Side-chain changes in a minibinder against a RidA family protein

The target, a RidA family protein from Pseudomonadota: MNKQHSTGIAEHVGRYADAVEAPAGSRWLYTAGTPGMRADGTLPSDITGQTELAWSNIMTALDKAGMTAADIVKMTHYLVNPADLAACVAVRSRVLGELRPASMLMVVAALPRPDFLVEVEVVAARAAT

The starting binder, 72 residues long: SERRREVARLIRDVGTLVNEEGEYQAAFIVFEHILEMAEEPEELRALAEAMKNSPAAELPFRKIGEKAKEIQ

The predicted pose of the binder on its target:
């Protein structure tokens, strides 16, 4: 079982764990940077739709690995517009509920395509059977 | 008018990030974006209200005061 550790910083910064430790011998999943893209290559035009789809795509990867959102140890959100932060965070909160992985959130100069408003990247770990 | 609507929306977003989500660093990023756009004293007063519960509010309030002098 992954273990959260507090450094006392997150309470001043945001709703996430300061650190998450995976047990020895865990199996690991690393996603690519994941856009809010449908299988046919199209995207919603809005940040909420793209963030929802990015998380849906991440959940698909977790499911194929026999994992759930509870196995996420770290998440990173990359946005291009500061005006999109609140909507992105709202989707994240709905998807994660009470789960608090370690987190990074950044506004970056660009993503690989101009129609990407957000990408999400996760690292997950589950104890071996 | 478009500017005013966008500023008002972003101020509401700051309030949500601070009071509902506890995302104080993300709130500060949006705050800085608002300061670039703000042109009216009422916008600055609303922004100060949105930021008041942030743990590090002293810096935001100083920046708001500096902006208020600029728009006089």
């Amino acid at each position: 079982m992954n273990k959260q550790h507090s450094t006392g910083i997150a309470e001043h910064v945001g709703r996430y764990a300061d650190a998450v430790e995976a047990p020895a011998g865990s199996r690991w999943l690393y996603t690519a940077g994941t856009p809010g893209m449908r299988a046919d290559g199209t995207l919603p035009s809005d940040i909420t739709g793209q963030t929802e789809l990015a998380w849906s795509n991440i959940m698909t990867a977790l499911d194929k690995a026999g994992m759930t959102a509870a196995d996420i140890v770290k998440m990173t959100h990359y946005l291009v517009n500061p005006a999109d932060l609140a909507a992105c965070v709202a989707v994240r909160s709905r998807v994660l509920g009470e789960l608090r992985p370690a987190s990074m959130l950044m506004v970056v100069a660009a993503l690989p395509r101009p129609d990407f408003l957000v990408e999400v990247e996760v690292v997950a770990a589950r104890a071996a059977t | 008018s478009e500017r005013r609507r966008e500023v008002a929306r972003l101020i509401r977003d700051v309030g949500t990030l601070v009071n509902e989500e506890g995302e104080y660093q993300a709130a500060f990023i949006v705050f800085e974006h608002i300061l670039e756009m703000a042109e009216e004293p009422e916008e600055l007063r609303a922004l100060a209200e949105a930021m008041k519960n942030s743990p590090a509010a002293e810096l935001p309030f100083r920046k708001i005061g500096e902006k208020a002098k600029e728009i006089q």

The site has two main parts. One is a helical stretch of the target offering nonpolar Pro82, Ala83, Leu85, Ala86 and Val89, followed by Arg92 and Ser93. The other runs from Glu11 to Arg15 and offers backbone for hydrogen bonding. The binder meets them with its first two helices and the loop between. All structures and outcomes here are computed, not measured, with each effect judged by comparing predicted interfaces.

What does glycine in place of Gln25 do, early in the binder's second helix? The predicted effect is large and positive, and this design becomes the running best. Glutamine rests its side chain against target Val13 while their backbones hydrogen bond. Glycine keeps only the bond, which suggests that a side chain here hinders the close approach of the two backbones.

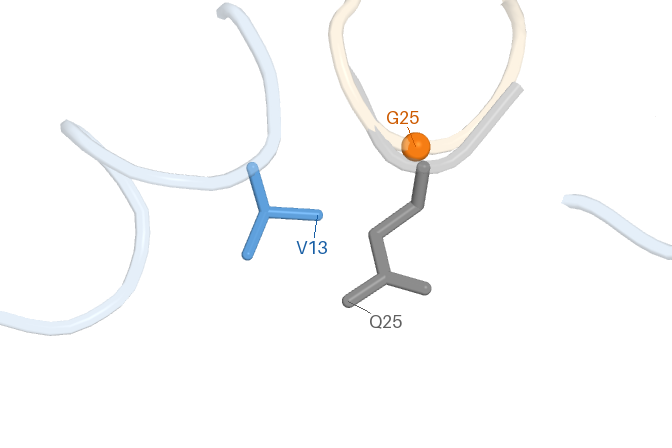
Glycine in place of Gln25 beside target Val13, with the old side chain gray, the new residue orange and the target blue. Here and below, any dashes link polar atoms that lie close in one sampled model; the discussion ignores those that don't recur across predictions.

How does the running best fare with threonine in place of Glu23, in the connecting loop? It is predicted to bind much more weakly. Glutamate touches target Gly14 and Val89, hydrogen bonds to the backbone of Arg15 and forms a salt bridge with Arg92. Threonine retains only Val89, apparently lacking the reach and charge to link both parts of the site.

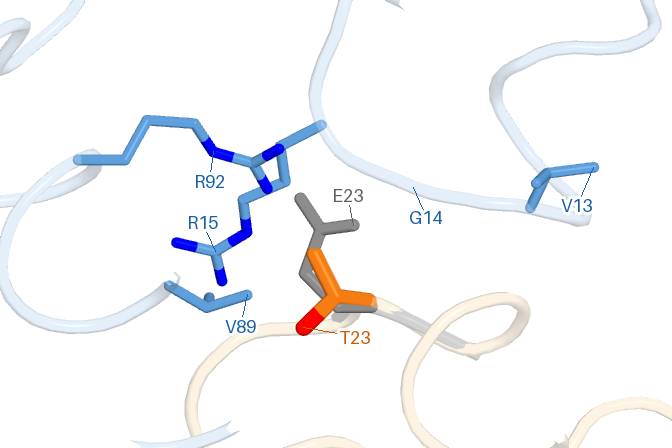
Threonine in place of Glu23, with target Gly14, Arg15, Val89 and Arg92.

What if the first helix carries leucine in place of Arg9 and lysine in place of Leu10? The pair is expected to hurt badly. Position 9 loses a faint contact with target Ala83. Lys10 still lies against that alanine and adds a hydrogen bond to its backbone, and binder His33 now reaches it too. A charge may suit this nonpolar spot poorly, but the contacts do not clearly explain the loss, and neither change is tested alone.

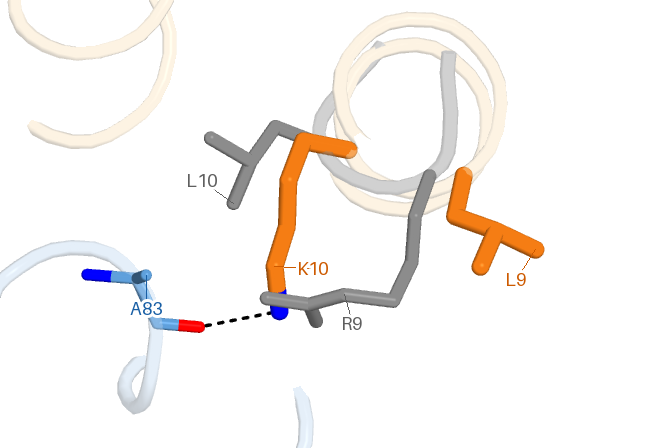
Leucine in place of Arg9 and lysine in place of Leu10, with target Ala83.

What comes of aspartate in place of His33, in the second helix? The predicted effect is strongly negative. Both residues meet target Pro82, and binder Ile29 now does as well, so lost contact is no explanation. The likelier cost is holding a short, charged side chain against a nonpolar ring.

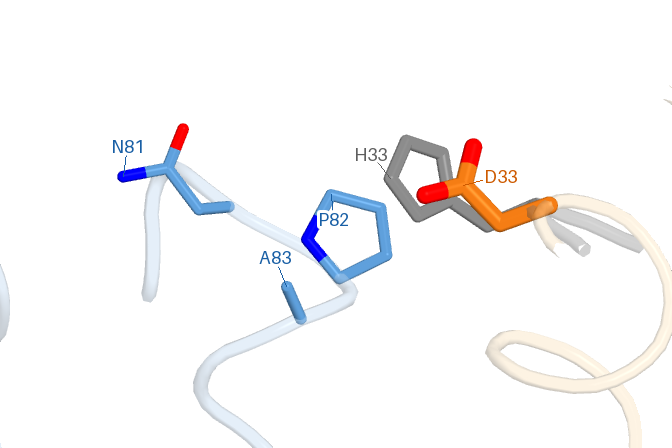
Aspartate in place of His33, with target Asn81, Pro82 and Ala83.

How about glycine in place of Asp13, in the first helix, with methionine in place of Ala26, in the second? This trial is expected to reduce affinity sharply. Alanine only grazes target Leu85, whereas methionine reaches Val89 and Leu105. Meanwhile, position 13 gives up most of its contact with target Ala86. Glycine may loosen the helix, or methionine may crowd the interface, and the trial cannot separate the two.

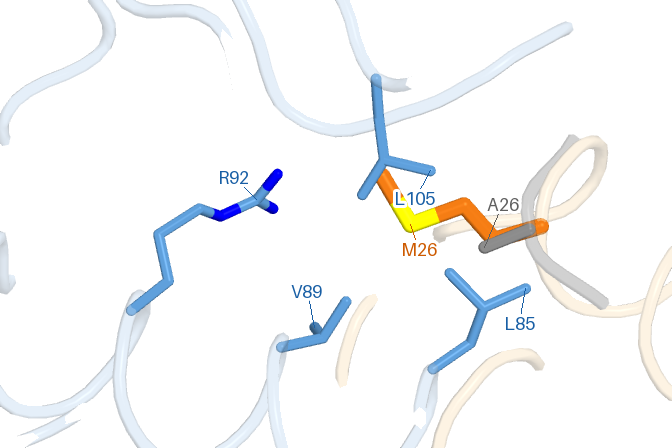
Methionine in place of Ala26, with target Leu85, Val89, Arg92 and Leu105.

Does asparagine in place of Gly22, in the loop, make a difference? Predicted binding is about the same, and glycine stays. Glycine skims target Val13, Gly14 and Arg15, while asparagine settles against Arg15. There seems to be room for a side chain, though this contact alone brings no evident gain.

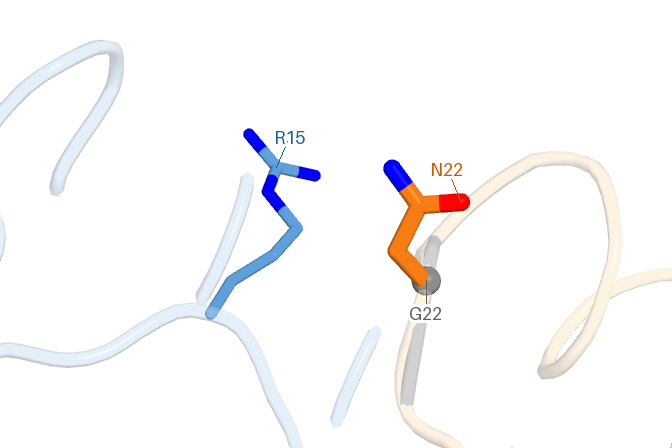
Asparagine in place of Gly22, with target Arg15.

What follows from tyrosine in place of His33? The predicted effect is neutral, so histidine remains. Tyrosine keeps the contact with target Pro82 and extends to Ala83. Set beside the aspartate result, this suggests that either ring makes an acceptable partner for the proline.

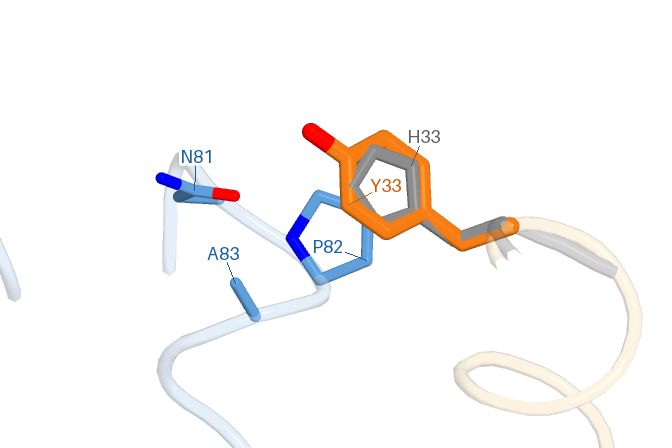
Tyrosine in place of His33, with target Asn81, Pro82 and Ala83.

What happens with lysine in place of Gly22 and, in the fourth helix, alanine in place of Pro60? The design is predicted to bind more tightly, and both changes join Gly25 in the running best. Lysine lies along target Arg15, while position 60 has no lasting contact before or after. Asparagine met the same arginine without benefit, and two positive charges do not attract, so the contacts leave the gain unexplained. Lysine's longer chain could matter, as could a steadier helix without proline.

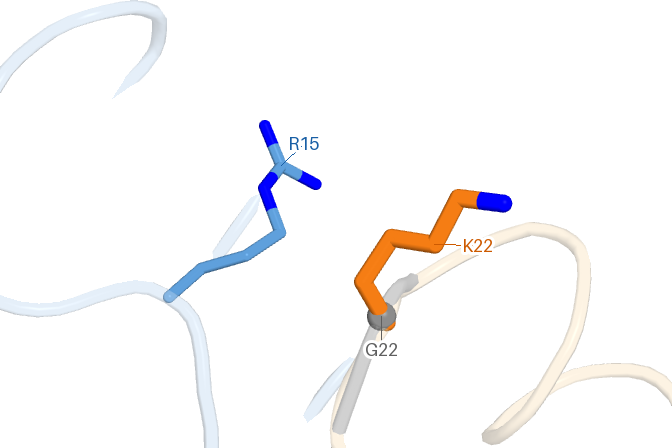
Lysine in place of Gly22, with target Arg15.

How does lysine in place of Glu36, farther along the second helix, compare? Expected affinity hardly moves, and the change is not kept. Neither residue engages the target consistently, which probably explains why the charge can be reversed.

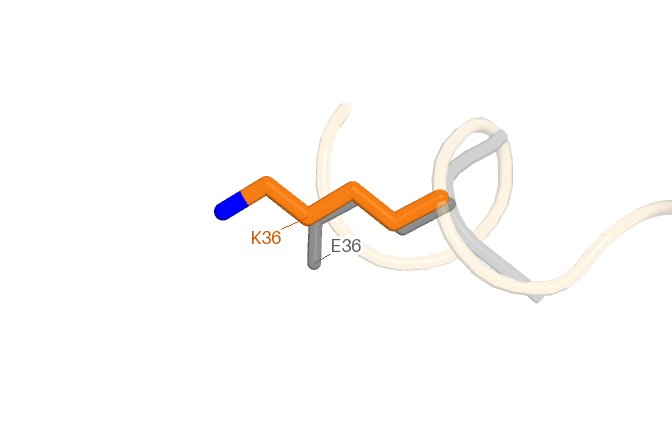
Lysine in place of Glu36, with no target residue near enough to draw.

What of valine in place of Ile29 with methionine in place of His33, both in the second helix? Together they are expected to hurt. Valine keeps isoleucine's contact with target Leu85 and adds Pro82, while methionine keeps histidine's contact with Pro82 and adds Ala83. The smaller valine or the flexible methionine may fit less snugly despite the wider reach, but neither can be singled out.

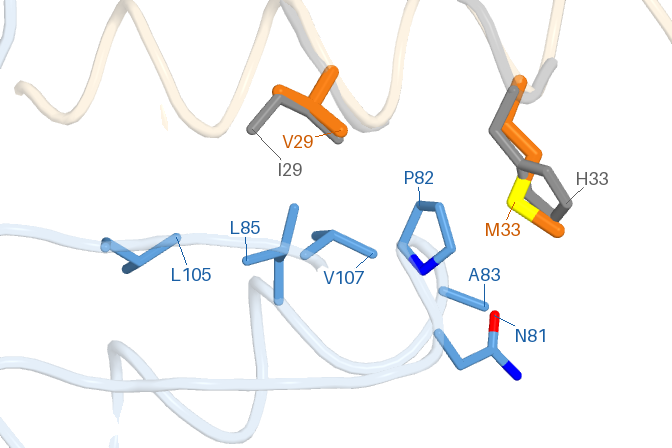
Valine in place of Ile29 and methionine in place of His33, with target Pro82, Ala83, Leu85 and their neighbours.

What is the effect of tyrosine in place of Gly25? Much weaker binding is predicted. The backbone hydrogen bond to target Val13 survives and the ring leans on that valine, but binder Pro55, in a later loop, loses its contact with target His12. Glutamine and tyrosine both trail glycine by a wide margin, supporting the idea that bulk here disturbs how the binder sits.

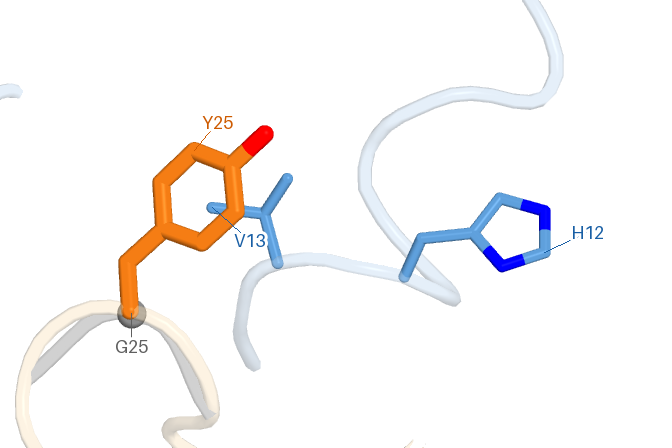
Tyrosine in place of Gly25, with target His12 and Val13.

How do two loop changes fare, isoleucine in place of Glu23 and histidine in place of Pro55? Their predicted effect is large and negative. Isoleucine touches target Arg15 and Val89 but cannot make glutamate's hydrogen bond or salt bridge. Binder Glu21 also parts from target Val89, and binder Lys22 from target Arg15, while position 55 still meets target His12. The threonine trial makes the missing glutamate a likely cause, though histidine may contribute.

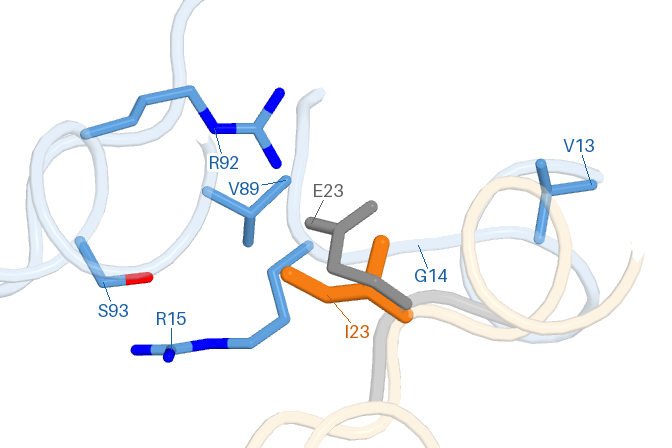
Isoleucine in place of Glu23, with target Gly14, Arg15, Val89, Arg92 and their neighbours.

What does glycine in place of Ala68 do in the fourth helix? It leaves predicted binding essentially level and is not carried forward. Neither residue holds a contact with the target, and any loosening so near the binder's end seems not to reach the interface.

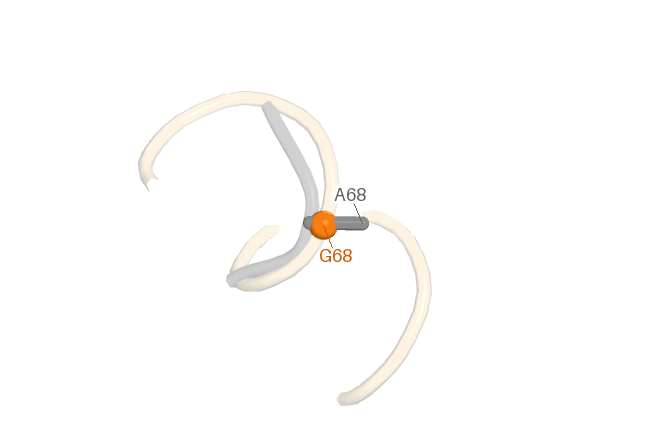
Glycine in place of Ala68, with no target residue near enough to draw.

What about aspartate in place of Glu6, in the first helix, with phenylalanine in place of Tyr24, at the start of the second? They are expected neither to help nor to hurt, so the running best stands. Position 6 loses only a glancing contact with target Ala83. Phenylalanine, like tyrosine, covers target His12 and Val13 and keeps the backbone bond to Val13, so the hydroxyl appears dispensable.

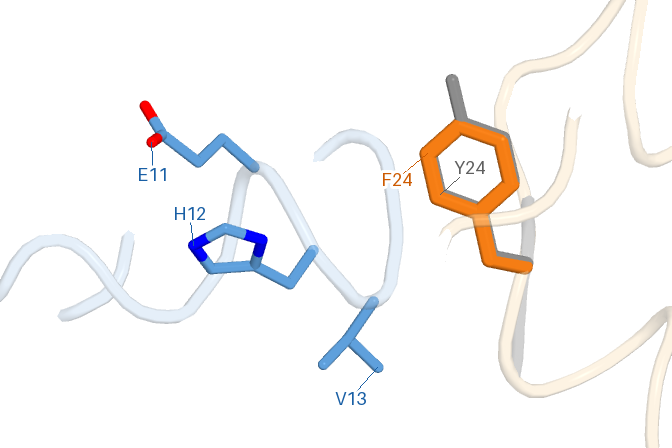
Phenylalanine in place of Tyr24, with target Glu11, His12 and Val13.

Does alanine in place of Lys69, in the fourth helix, shift the prediction? Modelled affinity is about unchanged, and lysine stays. That fits a position where neither side chain has a stable partner on the target.

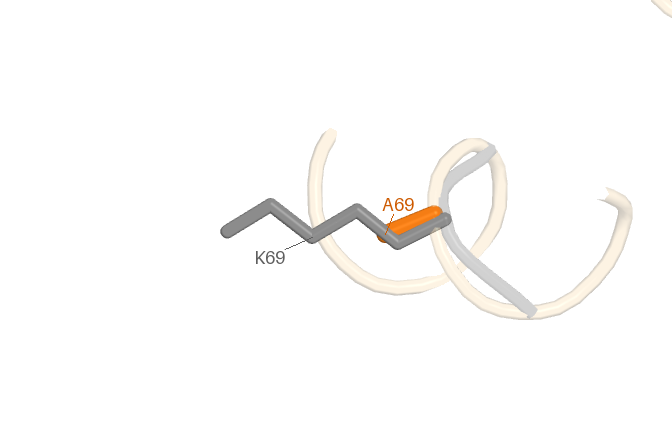
Alanine in place of Lys69, with no target residue near enough to draw.

What results from alanine in place of Leu10 with threonine in place of Tyr24? The pair is expected to reduce affinity greatly. Alanine falls short of target Ala83, which leucine reaches. Threonine keeps the backbone pairing with target Val13 and adds hydrogen bonds to the backbone of His12 and Val13, but the ring's packing is gone. The new bonds seem unable to repay the nonpolar contact lost at one or both positions.

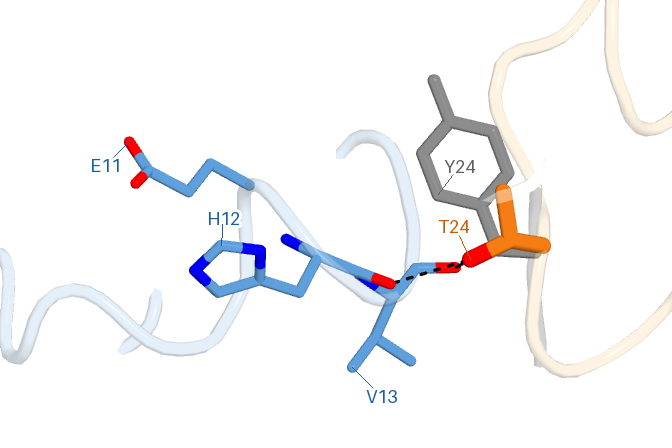
Threonine in place of Tyr24, with target Glu11, His12 and Val13.

The best design overall has lysine in place of Gly22, glycine in place of Gln25 and alanine in place of Pro60. Its interface is modelled with confidence, and it is predicted to bind far more tightly than the start.

Its sequence: SERRREVARLIRDVGTLVNEEKEYGAAFIVFEHILEMAEEPEELRALAEAMKNSPAAELAFRKIGEKAKEIQ

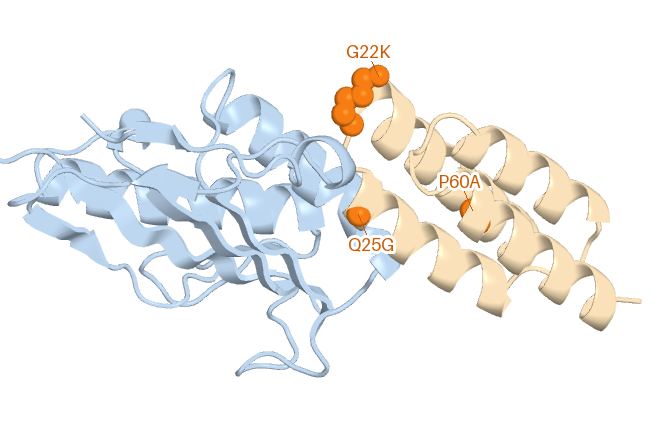
The whole final complex, with the target pale blue, the binder pale orange and the side chains that differ from the start as orange spheres.

For this target, the predictions favor a binder built around positions 23 to 25. Glutamate at 23 links the target's Arg15 backbone to Arg92, an aromatic ring at 24 covers target His12 and Val13, and glycine at 25 pairs with the Val13 backbone without adding bulk. Lys22 and Ala60 are favored as a pair. Binder Leu10, Asp13, Ile29 and a ring at 33 line the target's nonpolar helix, although the first three are varied only alongside other changes. Binder Leu17 and Val30 add to that packing, and Glu21 bonds to target Arg15 and Ser93, but none of these is tested.

The predictions disfavor bulk at binder position 25, a short or nonpolar substitute at 23 and aspartate at 33. Less certainly, they argue against shrinking the side chains that cover the target's nonpolar surface or putting a charge at 10. Positions 36, 68 and 69 tolerate the changes tried, and added contacts alone are a poor guide to tighter predicted binding.